User: The target is an NlpE N-terminal domain-containing protein from Acinetobacter.

Target sequence: MNNKICALSIAVISLLSLQPTYSYAMDINHKPILDTNHTAENSLDWFGEYIGTQTCKNCRSIETTLILNENKTYRLKETYIYANNHKKTIVSKGNFKFNTEHTSIITLNIYGKKRLFFIGENTATPLNTKGKNIKGATALKKMS

Starting binder: GITKIEIIKELLEELKDYDDETAYQLLVAFLQLQNNQDPDTTVEFEDDGDGAKEFFEEMLEEELEELKAQ

Expert: Every structure and binding outcome here is computed, and none is measured.

User: Would glycine in place of the binder's Thr41 and methionine in place of Glu63 give me a better binder?

Expert: No, a worse one is predicted. Neither design settles into a reliable pose, so contacts cannot explain it. The starting binder remains the reference.

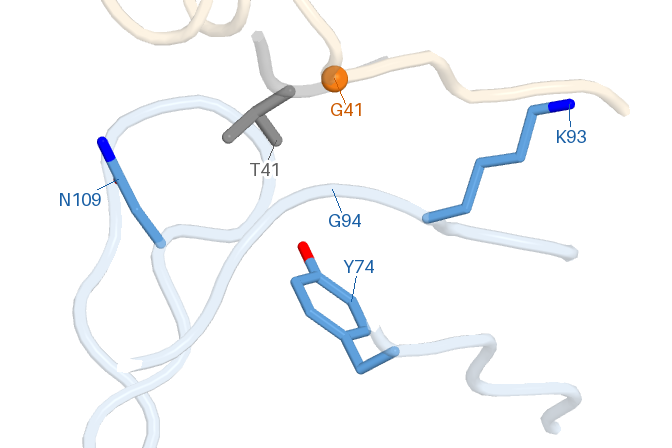
Glycine in place of Thr41 near target Tyr74, Lys93, Gly94 and Asn109, with the old side chain gray, the new orange and target residues blue. Each close-up shows one of several predicted models, with close polar atoms joined by dashes; the text counts only contacts that most of the models share.

User: I need to at least match the reference. Do tyrosine in place of Leu26, histidine in place of Phe45 and lysine in place of Asp50 clear that bar?

Expert: No, the prediction falls short. These mutations span the binder's second helix, strand and a loop, but again there is no dependable pose to interpret.

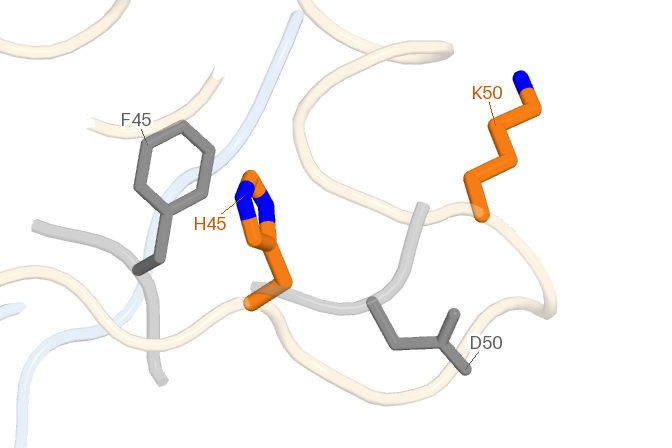
Histidine in place of Phe45 and lysine in place of Asp50, with the old binder laid onto the new pose and no target residue close enough to draw.

User: Do lysine in place of Glu14 and asparagine in place of Ala69 sacrifice binding strength?

Expert: No, predicted strength improves greatly, and this becomes the reference. A credible pose emerges, yet neither Lys14 in the first helix nor Asn69 in the third touches the target steadily. The effect may be indirect, perhaps through the binder's reduced negative charge.

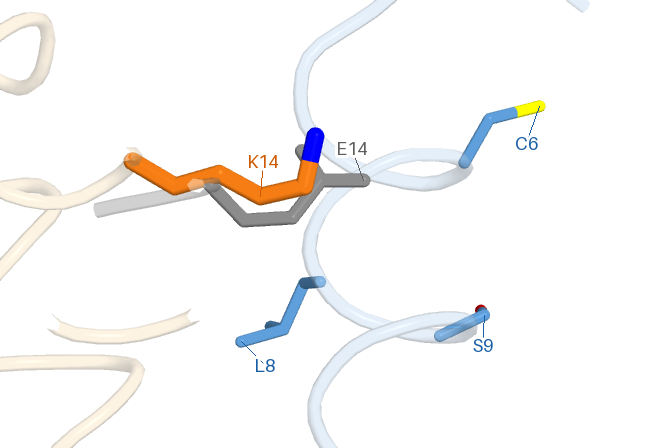
Lysine in place of Glu14, with target Cys6, Leu8 and Ser9.

User: Is binding better after glutamine in place of Glu58 and leucine in place of Glu66?

Expert: Better, yes, as modelled, and both carry forward. In the third helix, Glu58 rested against target Asn58. Gln58 keeps that contact, packs against target Tyr80 and hydrogen-bonds to Tyr82, so a neutral amide may suit this aromatic patch. Leu66 gives up a salt bridge to target Lys113, while binder Phe30 gains contact with target Leu16. Neither mutation is tested alone.

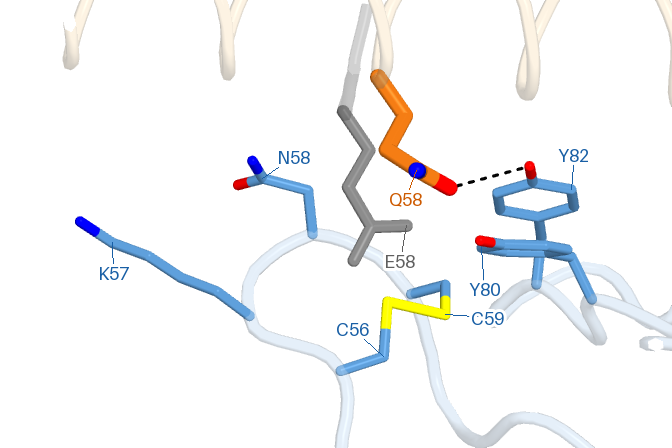
Glutamine in place of Glu58, with target Asn58, Tyr80 and Tyr82 among its neighbors.

User: Would serine in place of Thr42, tyrosine in place of Gly51 and leucine in place of Phe55 improve on that?

Expert: No, predicted binding is far worse, and the pose becomes uncertain. In the reference, strand residue Thr42 and loop residue Gly51 pair backbone to backbone with target Lys93 and Lys87, respectively. Phe55, in the third helix, packs against target Tyr80, Lys88 and Ile90. With three interface positions changed, the cause is unclear.

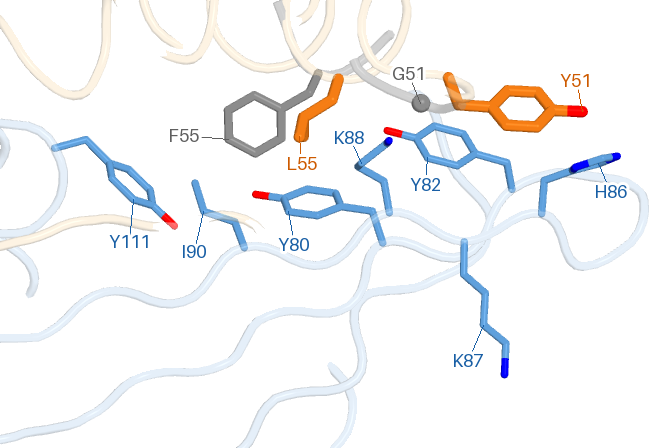
Leucine in place of Phe55 and tyrosine in place of Gly51, with target residues including Tyr80, Lys87, Lys88 and Ile90.

User: Does a variant with histidine in place of Lys4, valine in place of Leu33 and tyrosine in place of Leu60 at least match the reference?

Expert: No, it is predicted to fall far short, without a reliable pose. Lys4 packed against target Leu18 and hydrogen-bonded to its backbone, Leu33 leaned on target Leu16, and Leu60 grazed Leu15. Reshaping all three helices could disturb those contacts or the binder's own fold.

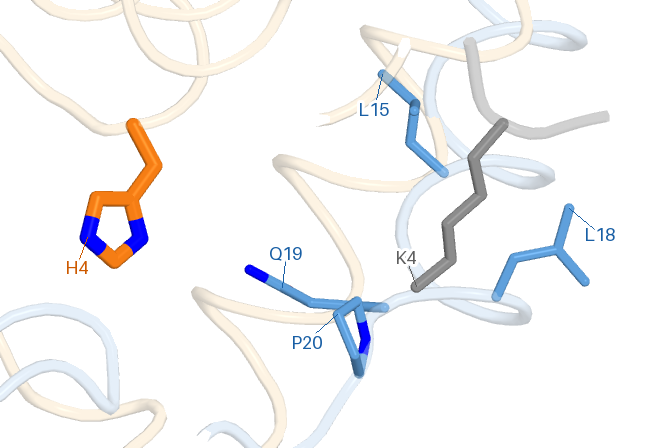
Histidine in place of Lys4, laid onto the earlier design's pose, with target Leu15, Leu18, Gln19 and Pro20.

User: Do tyrosine in place of Gly51 and methionine in place of Glu62 cost binding strength?

Expert: Yes, heavily in the prediction, and no convincing pose remains. Glu62 had no consistent target contact, so suspicion falls on Tyr51. Glycine allows backbone shapes that tyrosine disfavors, which may matter for pairing with target Lys87.

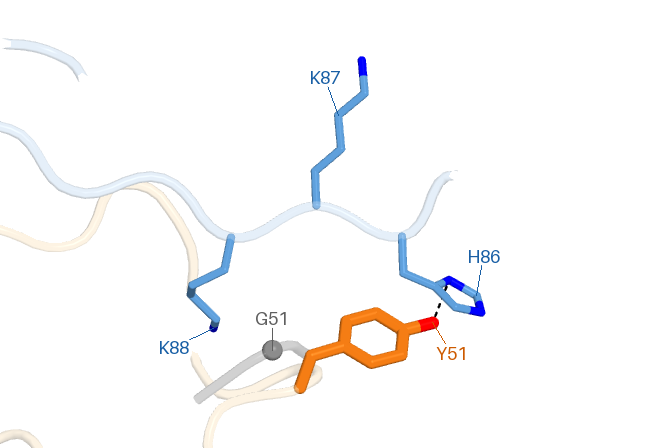
Tyrosine in place of Gly51, with target His86, Lys87 and Lys88.

User: Is binding better with alanine in place of Leu33, phenylalanine in place of Leu66 and histidine in place of Gln70?

Expert: No, it is modelled as much worse. Ala33 touches target Ile13 instead of Leu16, while Phe66 and His70 merely brush target Lys113 and Thr129. The binder's loop also rearranges: Asp48 loses its contacts with target Lys87 and Thr89, Asp47 engages Lys88 and Thr89, and Glu46 forms a salt bridge with Arg75. The new contacts apparently fail to compensate.

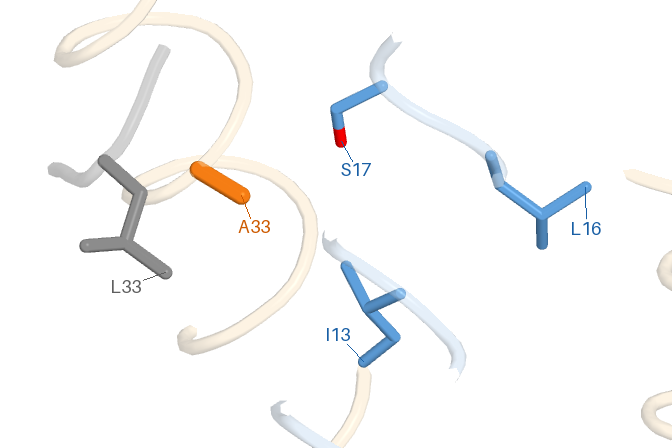
Alanine in place of Leu33, with target Ile13, Leu16 and Ser17.

User: Would ordering alanine in place of Glu13 and serine in place of Thr42 get me a better binder?

Expert: No, a far worse one by prediction. Position 13 has no steady target contact either way, and Ser42 retains the backbone bond to target Lys93. However, binder Phe30, Thr41 and Asp48 lose contacts with target Leu16, Asn109 and Lys87, respectively. Threonine's branched side chain favors strands, so serine might loosen this one, though Ala13 could also contribute.

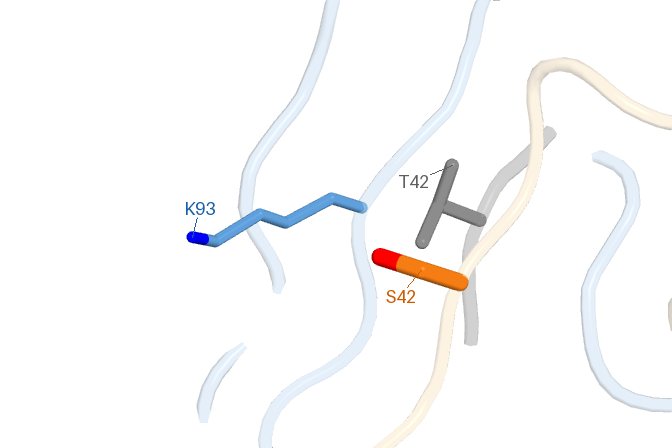
Serine in place of Thr42, with target Lys93.

User: Do histidine in place of Tyr18, tryptophan in place of Glu44 and tyrosine in place of Phe55 keep me level with the reference?

Expert: No, the prediction drops far below it, with no trustworthy pose. Loop residue Tyr18 contacted target Lys4 and Leu8, and strand residue Glu44 paired with the backbone of target Val91. Tyr55 adds a hydroxyl where phenylalanine packed against target Tyr80, Lys88 and Ile90, possibly crowding that site. Any of the three could be responsible.

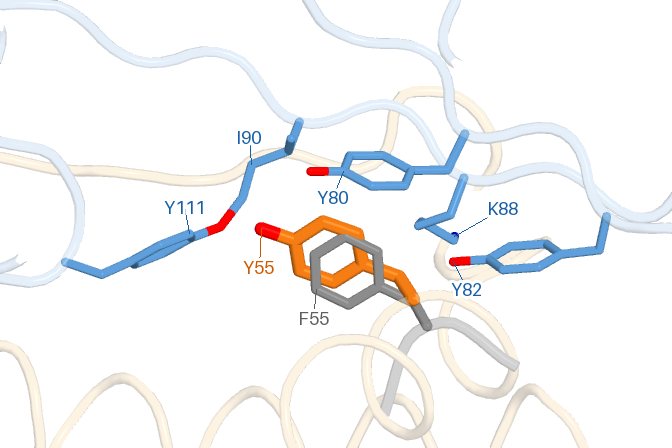
Tyrosine in place of Phe55, laid onto the earlier design's pose, with target Tyr80, Tyr82, Lys88, Ile90 and Tyr111.

User: Do asparagine in place of Thr22 and arginine in place of Asp50 sacrifice strength?

Expert: Yes, a great deal of predicted strength, along with the defined pose. Thr22, in the second helix, only skimmed target Ile5. Asp50 lay against target His86 and hydrogen-bonded to it through the binder backbone. Arginine may be unwelcome beside target Lys87 and Lys88, which are also positive.

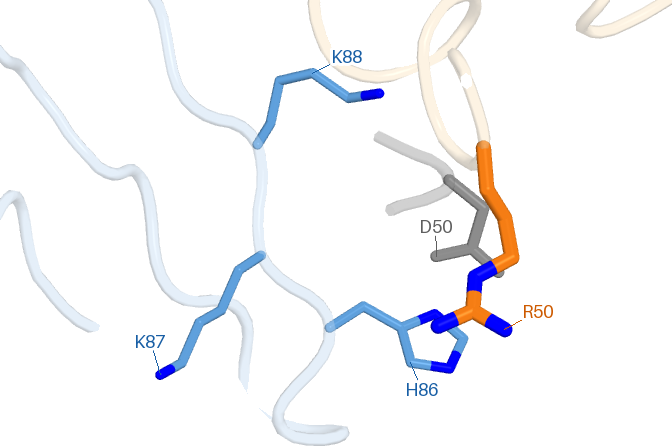
Arginine in place of Asp50, with target His86, Lys87 and Lys88.

User: Is binding better after asparagine in place of Lys4 and glutamine in place of Glu44, or not?

Expert: Not better. It is computed to be far worse, with an uncertain pose. The shorter Asn4 might not reach target Leu18 as lysine did. Glutamine could in principle keep Glu44's backbone bond to target Val91, so that contact offers no clear explanation.

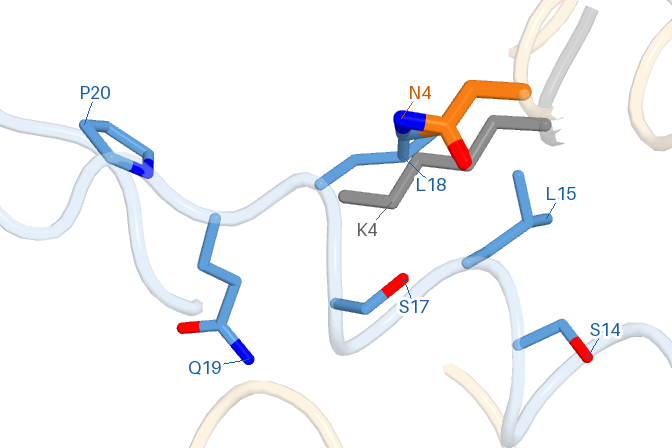
Asparagine in place of Lys4, with target Leu18 and neighbors from Ser14 to Pro20.

User: Would leucine in place of Phe45, leucine in place of Phe55 and threonine in place of Leu67 give me a better binder?

Expert: Yes, a better one is predicted, and it becomes the reference. Leu55 preserves phenylalanine's packing against target Tyr80, Lys88 and Ile90 and its backbone bond to Tyr82, so an aromatic ring appears unnecessary. Leu45 keeps target Lys88 but releases Ile90, and position 67 still makes no lasting contact.

The binder backbone at Glu46 and Gly49 now hydrogen-bonds to target Lys88, and Asp38 bonds to target Asn109 as Thr41 lets go. Binder Phe30 and Val43 lose target Leu16 and Ile90, respectively. Smaller side chains may let the loop settle around Lys88, but credit belongs to the set.

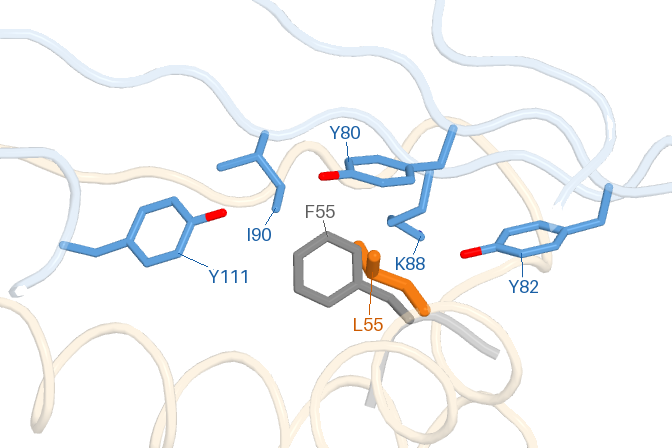
Leucine in place of Phe55, with target Tyr80, Tyr82, Lys88, Ile90 and Tyr111.

User: Do aspartate in place of Leu11 and leucine in place of Thr22 meet this reference's standard?

Expert: No, they miss it widely in the prediction. Neither position holds a target contact before or after, but the pose shifts and binder Asp48 loses its salt bridge to target Lys88. Swapping a hydrophobic residue for a charge may destabilize the first helix's packing.

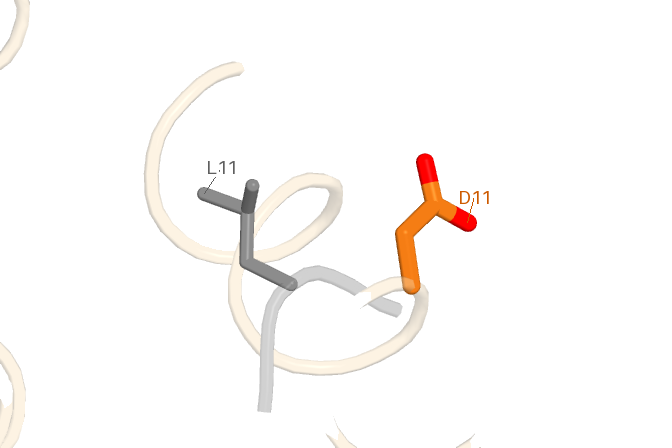
Aspartate in place of Leu11, with the old binder laid onto the new pose and no target residue near enough to draw.

User: Do methionine in place of Gln34, serine in place of Thr41 and tyrosine in place of Gly51 give up strength?

Expert: Yes, predicted strength falls sharply and the pose becomes unreliable. Gln34, in the second helix, lightly touched target Tyr111, Gly112 and Lys113, and Thr41 was similarly loose against Tyr74, Lys93, Gly94 and Asn109. Gly51 bonded to the backbone of target Lys87, and every variant with Tyr51 loses its pose, making it the likeliest cause.

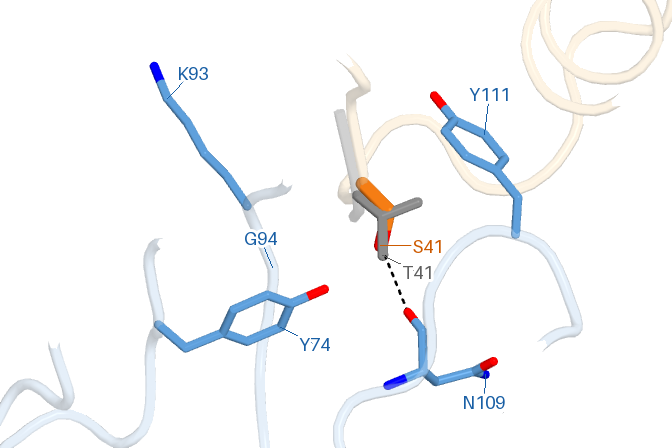
Serine in place of Thr41, with target Tyr74, Lys93, Gly94, Asn109 and Tyr111.

User: Is binding better with histidine in place of Tyr18, glutamine in place of Glu44 and methionine in place of Ala52?

Expert: No, it is expected to be far worse, with no settled pose. Tyr18 has no steady target contact in this reference, and Ala52, in the third helix, just grazes target Lys88, where methionine might crowd. Glu44, paired with target Val91, has now been replaced in three failing variants. Its charge may help beside this lysine-rich strand, though it never changes alone.

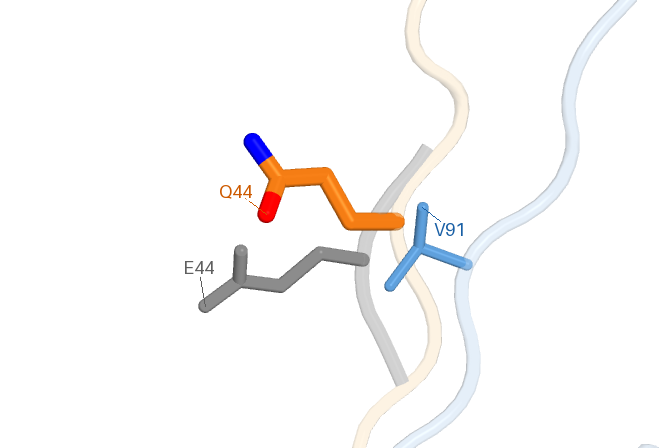
Glutamine in place of Glu44, with target Val91.

User: Which design comes out best, and what does this target want?

Expert: The round 13 design, predicted to bind far better than the start, with a confident interface. It carries Lys14, Leu45, Leu55, Gln58, Leu66, Thr67 and Asn69.

Final binder: GITKIEIIKELLEKLKDYDDETAYQLLVAFLQLQNNQDPDTTVELEDDGDGAKELFEQMLEEELELTKNQ

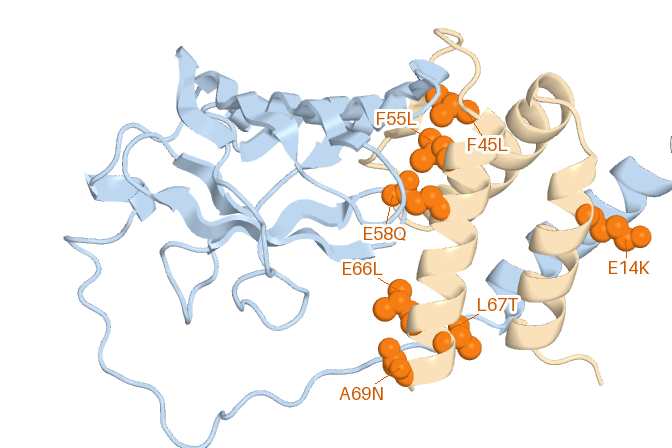
The final complex, with the target pale blue, the binder pale orange and side chains that differ from the start as orange spheres.

The predictions favor a binder that pairs along the target's strand: Thr42 with target Lys93, Glu44 with Val91, Glu46 with Thr89 and Gly51 with Lys87. They favor an acidic, glycine-rich loop, with Asp48 engaging target Lys88 and Thr89, and Asp50 against His86.

Hydrophobic side chains suit the adjoining surface. Binder Leu45 meets target Lys88, Leu55 meets Tyr80, Lys88 and Ile90, and Leu31, Val43 and Met59 join Asn35 around Tyr111. Polar groups complete the interface: binder Gln58 bonds to target Tyr82, Glu54 to Asn84 and His86, Asp38 to Asn109, and Glu63 to Lys113.

The predictions argue against tyrosine at binder position 51, a positive charge at 50, serine at 42, and replacing Glu44, Lys4 or Leu33. Each warning is an inference from combined mutations, and positions without target contacts can matter greatly too.